# Reading a minibinder's interface with a helix-turn-helix protein

The target is a helix-turn-helix DNA binding domain protein.

Target sequence: MTVQETSRDAYDSIQPDLGAKQREVLDALKMLGPLCNADLSELLGWPINSVTPRVRELVQRGRVVEAHRGPGGATGRTVIFWSATTKG

Starting binder: NPLREINRITAKKLKATGIPSNNKMIRLLEAGVKIGEEIEARGGKTKKDIKDLKLLRELVAKQIEKKKNDPEAHQTYKNLYAYVEELLQ

The two are predicted to dock like this:
């Protein structure tokens, strides 16, 4: 691990490249965010169990953050709405 | 542009209802209108515009299929699809 890539350390050279599914989630959030996991599931056509881990991974990488909480999903219960970070 | 204005008016009407289940449809409509406005203001499409329009087209196509049994939503997404197609030409 090298420290010379501080401005990119949450991106390519310290962590693996984003997987295809992670990129799809990130791109949808960049264009249409904020979105909850249920919104992403419906938009992307993926089961919710495929969306949730991708969002978690993107949060861990600093690419996605909580924007707010509010009613969402099929139940209308309070859920987290996610945004892509303004880094990019 | 008539297609952009149809989509803008539809988004405004849906926003006025205050119905949260319409929020995704509103965001998709507004994304298309915004991209179209930026292309017109700049006088041309960029590579980023083309990438964004292709993603928007894909997302809207999925909604058209999912909303086949909801005529109002289905028609709304078809109108947006038509505008996105026009912008990609």

Every structure and binding verdict here is computed rather than measured, resting on a prediction of how good the interface is.

## The binder's second and third helices

Q: What happens when the binder takes Arg27 to Gly in its second helix, with Asp52 to Trp and Gln63 to Lys in its third?

A: The predicted effect is strongly negative. In the parent, the best design so far, Arg27 hydrogen-bonds to the backbone of target Leu32, Asp52 rests against target Met31, and Gln63 hydrogen-bonds to the backbone of target Glu42. The variant has no reliable placement, and no single edit can be blamed.

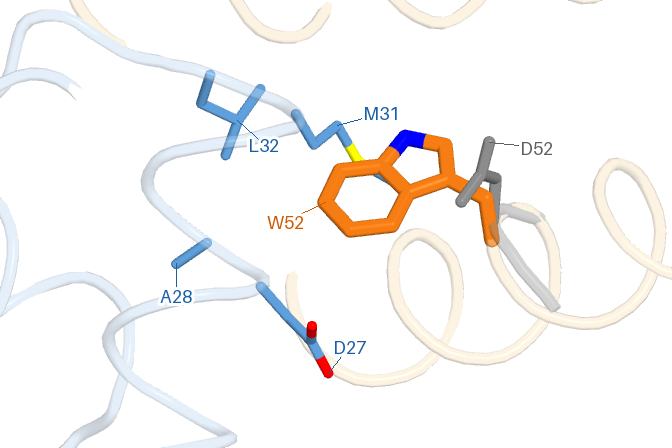
Asp52 to Trp, overlaid on the parent's pose near target Met31 and Leu32, with the old side chain gray, the new one orange and target residues blue. In every panel, a dashed line is a polar contact in that particular model; a bond that most other predictions lack is treated as absent in the text.

Q: How does the binder respond to Gln63 to Tyr alone?

A: It ranks worse than the parent, and its position on the target becomes uncertain. A rigid aromatic ring probably cannot reproduce the bond between glutamine's flexible amide and the backbone of target Glu42.

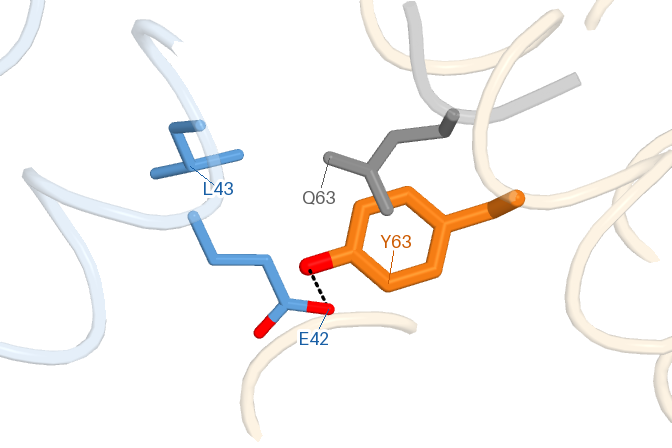
Gln63 to Tyr beside target Glu42 and Leu43.

Q: What does Arg27 to Phe do?

A: The variant is expected to be a much weaker binder, and the prediction cannot place it confidently. Arginine both lies against target Leu32 and Pro34 and donates a hydrogen bond. Phenylalanine's side chain could only pack, which suggests that the polar tip matters.

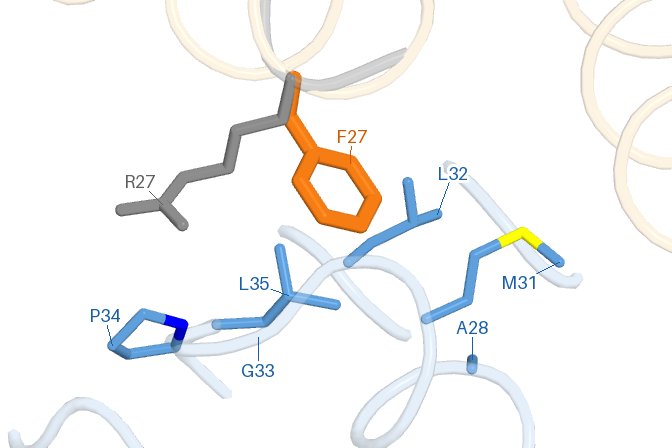
Arg27 to Phe, superimposed on the parent's pose near target Leu32 and Pro34.

Q: And Arg27 to Ile, paired with Leu56 to Gln in the third helix?

A: This pair ranks worse, again without a trustworthy pose. Isoleucine lacks arginine's hydrogen-bonding tip, while glutamine puts a polar group where leucine meets target Met31. Either could be responsible, and the parent stays.

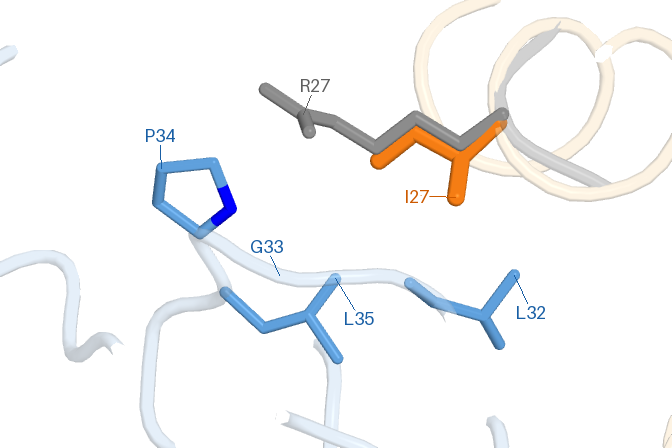
Arg27 to Ile, overlaid on the parent's pose beside target Leu32 through Leu35.

## Around target Met31 and Glu42

Q: What comes of Leu55 to Phe and Lys66 to Ile, both in the third helix?

A: The predicted effect is strongly positive, and this design becomes the parent. Leu55 packs against target Asp27 and Met31; Phe55 keeps that contact and also reaches target Ala28. Ile66 merely grazes target Glu42 and Gly45, giving up lysine's bond to the Glu42 backbone, and binder Lys62 loses its bond to the backbone of target Leu44. The ring's wider coverage is a plausible source of the gain, though the edits are not separated.

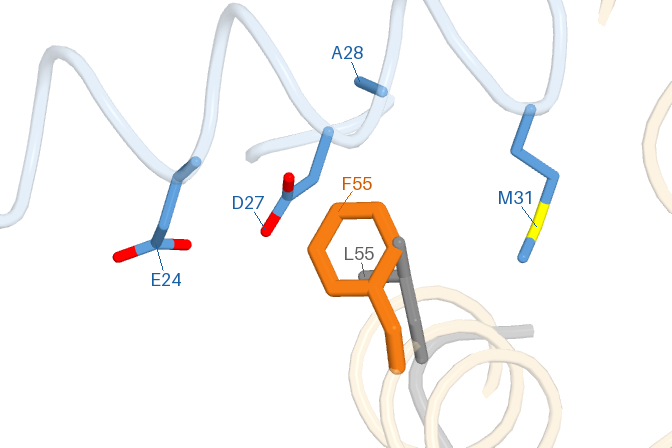
Leu55 to Phe near target Asp27, Ala28 and Met31.

Q: How do Lys24 to Arg, in the second helix, and Asp52 to Tyr fare together?

A: They rank worse than the parent. Arg24 keeps lysine's salt bridge with target Glu42 and adds one with target Asp39, which looks helpful. Tyr52, however, only brushes target Lys30 and Met31, whereas aspartate packs against Met31. That looser fit may be the cost, but neither edit is tested alone.

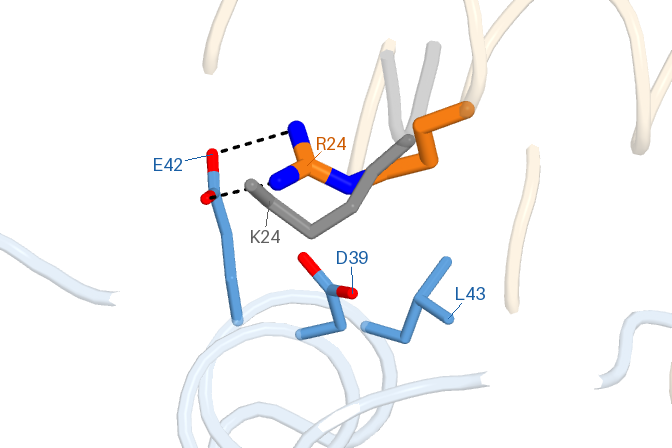
Lys24 to Arg beside target Asp39, Glu42 and Leu43.

Q: What about Gln63 to Asn, the same amide on a shorter side chain?

A: A weaker binder is expected. In this parent, Gln63 hydrogen-bonds to the backbone of target Glu42 and Leu43 and packs against Leu43. Asn63 retains only the Leu43 bond, although binder Asn23 gains one to target Asp39. Together with the tyrosine result, this suggests that both length and shape matter here.

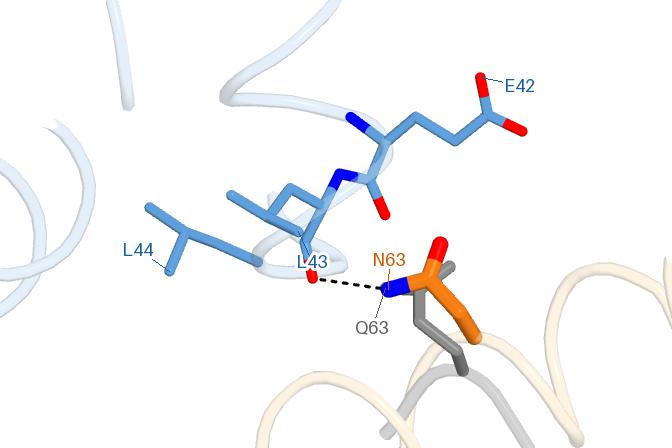
Gln63 to Asn near target Glu42, Leu43 and Leu44.

Q: Where does a step combining Ala31 to Ile, Phe55 to Leu and Gln63 to Lys land?

A: It ranks far worse. Ile31, in the second helix, extends alanine's contact with target Met31 to Leu32. But Leu55 no longer reaches target Ala28, Lys63 trades backbone bonds for a salt bridge with target Glu42, and binder Leu28 loses target Leu43. These losses may outweigh the new contacts, though their shares are unknown.

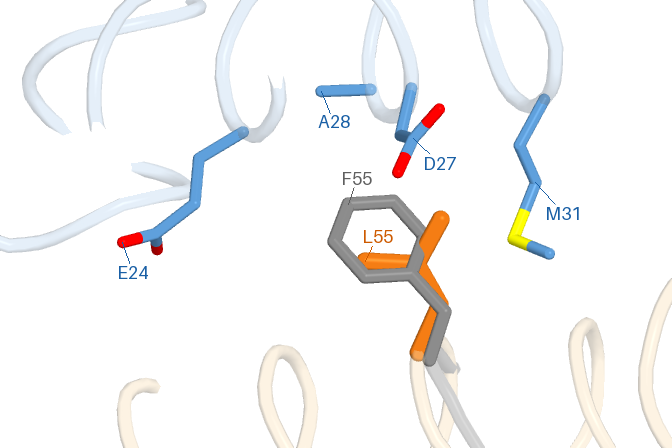
Phe55 to Leu near target Asp27, Ala28 and Met31.

## Facing target Leu32, Asp39 and Leu43

Q: What follows from Leu28 to Tyr in the second helix?

A: The predicted effect is strongly negative. Tyrosine touches target Leu32 and Leu43 just as leucine does, yet binder Lys24 loses contact with target Leu43, and binder Ala31 with target Met31. The ring probably fits this nonpolar patch poorly and pushes its neighbours away.

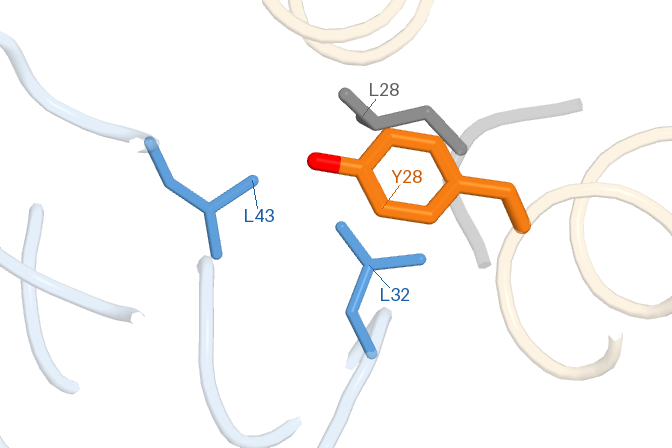
Leu28 to Tyr with target Leu32 and Leu43.

Q: What is the result of Lys24 to Arg, Lys47 to Glu and Ile66 to Lys together?

A: This variant is expected to be a stronger binder, and all three edits pass into the new parent. Arg24 moves the salt bridge from target Glu42 to Asp39 while still packing against Glu42 and Leu43. Lys66 restores the bond to the Glu42 backbone, and binder Asn23 bonds to target Asp39. Position 47, in the third helix, has no lasting target contact either way. The acidic patch plausibly suits Arg24 and Lys66, but Arg24 also appears in an earlier setback and cannot take the credit alone.

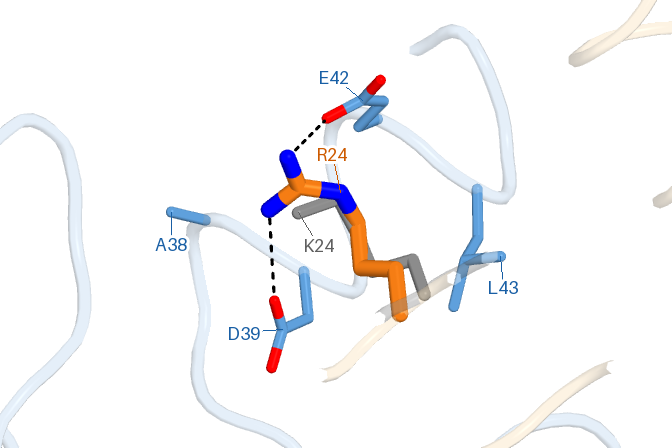
Lys24 to Arg near target Asp39, Glu42 and Leu43.

Q: How does Leu28 to His compare with this parent?

A: It ranks far worse. Histidine hydrogen-bonds to the backbone of target Leu43 instead of packing against Leu32 and Leu43, and the whole binder shifts. Binder Pro20 leaves target Pro71, while binder Asn23 and Arg24 leave target Asp39. As with tyrosine, a ring bearing a polar group seems a poor substitute for leucine.

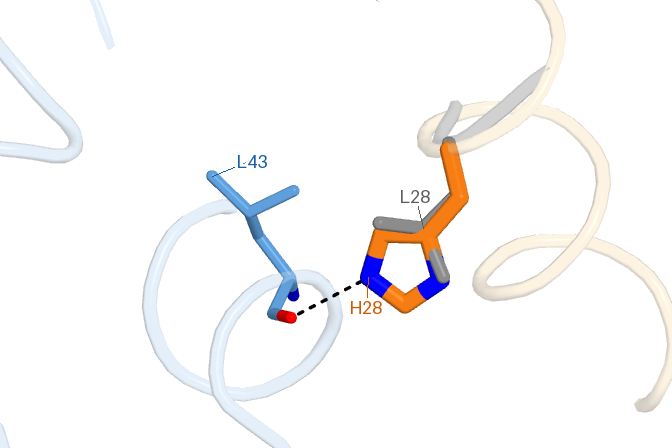
Leu28 to His beside target Leu43, with the parent binder overlaid on the new pose.

Q: What happens with Arg24 to Pro and Phe55 to Arg?

A: A much weaker binder is expected. Pro24 still packs against target Asp39, Glu42 and Leu43, but it cannot form a salt bridge and may strain the helix. Arg55 pairs with target Glu24 and still touches Met31, yet gives up target Asp27 and Ala28. Either loss could explain the drop.

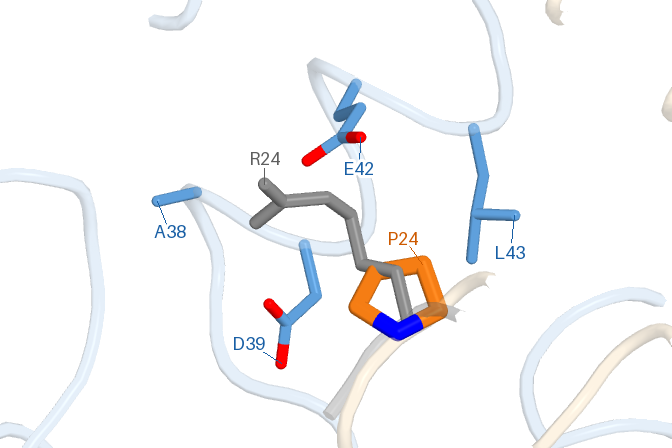
Arg24 to Pro near target Asp39, Glu42 and Leu43.

## The second helix, from target Pro71 to Met31

Q: What do Pro20 to Gln, Asn23 to Phe and Leu56 to Ile do as a group?

A: The predicted effect is about neutral, and the parent is kept. Gln20 loses proline's contact with target Pro71. Phe23 exchanges the bond to target Asp39 for packing against Leu35 and Asp39, while Ile56 meets target Met31 much as leucine does. Binder Arg27 gains backbone bonds along target Leu32, Gly33 and Pro34, so gains and losses may cancel.

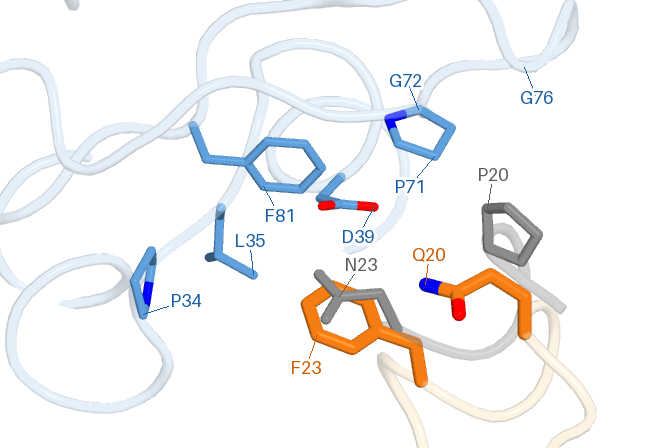
Asn23 to Phe and Pro20 to Gln near target Leu35, Asp39 and Pro71.

Q: And Asn23 to His by itself?

A: It ranks better and becomes the parent. In place of asparagine's bond to target Asp39, His23 bonds to the backbone of target Pro34 and packs against Phe81 on a target strand. Binder Arg27 also gains bonds to the backbone of target Leu32 and Gly33. Histidine probably suits this site because its ring can both pack and hydrogen-bond.

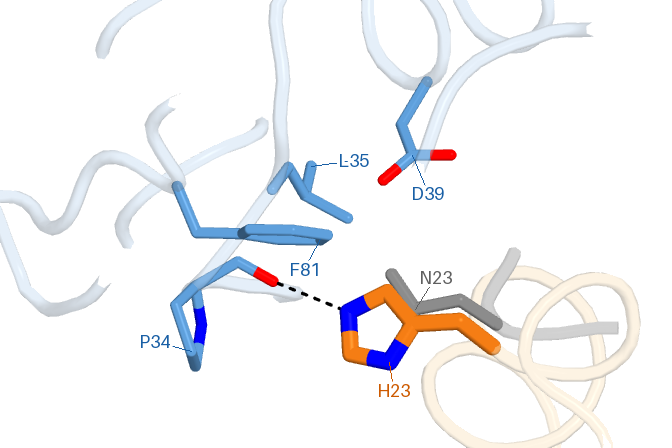
Asn23 to His near target Pro34, Asp39 and Phe81.

Q: What does reversing a charge with Arg24 to Glu do?

A: The predicted effect is negative. The salt bridge with target Asp39 disappears, as does the packing against target Leu43, and the new carboxylate sits close to target Asp39 and Glu42. Repulsion likely outweighs the contacts that binder Pro20 and His23 pick up.

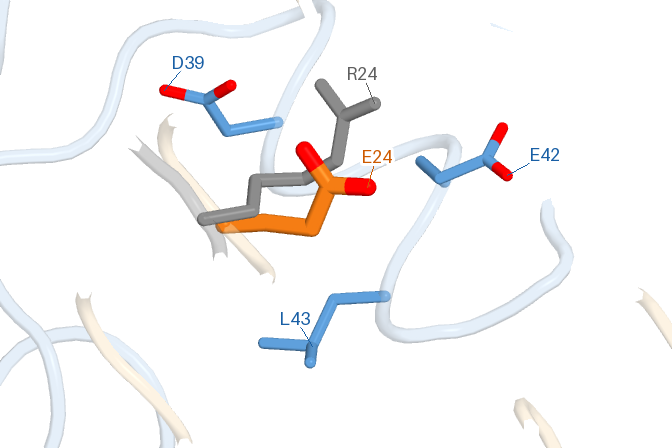
Arg24 to Glu beside target Asp39, Glu42 and Leu43.

Q: How do Arg27 to Glu and Ile35 to Glu, both in the second helix, turn out?

A: The pair ranks far worse. Glu27 only skims target Leu32 and Leu35, and its carboxylate cannot replace arginine's bonds to the backbone of target Leu32 and Gly33. Glu35 loses isoleucine's faint contact with target Met31, and binder His23 comes away from target Pro34 and Phe81. The edits are not separated, but the result fits the other replacements of Arg27.

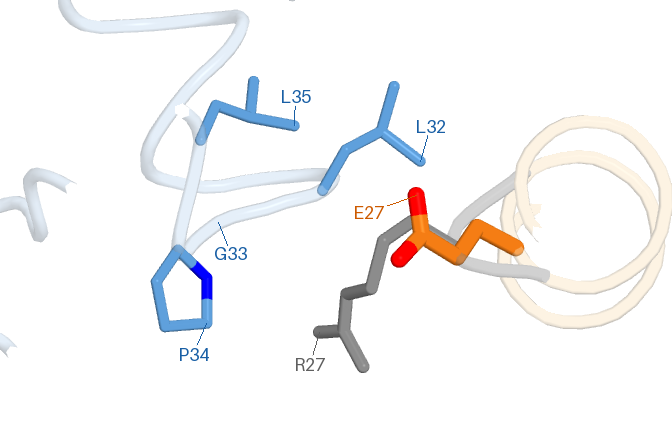
Arg27 to Glu beside target Leu32, Gly33, Pro34 and Leu35.

## What the target asks of a binder

The best design overall carries Asn23 to His, Lys24 to Arg, Lys47 to Glu and Leu55 to Phe. It ranks far better than the start, and its predicted interface is confident.

Final binder: NPLREINRITAKKLKATGIPSNHRMIRLLEAGVKIGEEIEARGGKTEKDIKDLKFLRELVAKQIEKKKNDPEAHQTYKNLYAYVEELLQ

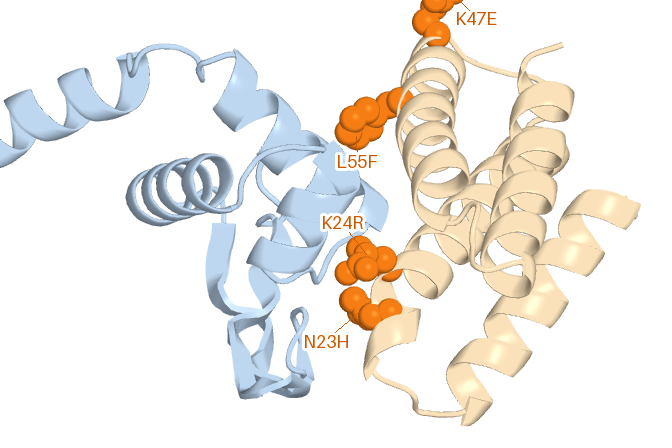
The final complex, with the target pale blue, the binder pale orange and side chains that differ from the start as orange spheres.

The predictions favor a nonpolar centre: binder Leu28 against target Leu32 and Leu43, Phe55 across target Asp27, Ala28 and Met31, and an aliphatic residue at binder position 56 against Met31. The evidence for positions 55 and 56 comes only from combined edits.

Around that centre, they favor hydrogen-bond donors that reach the target's backbone: binder His23 at target Pro34, Arg27 at target Leu32 and Gly33, and Gln63 and perhaps Lys66 at target Glu42. Binder position 24 does best with a positive charge facing target Asp39 and Glu42.

They disfavor replacing binder Arg27, putting tyrosine or histidine at position 28, shortening Gln63 or making it aromatic, and placing an acid at position 24. Large aromatics at position 52 also look doubtful, although they are never tested alone.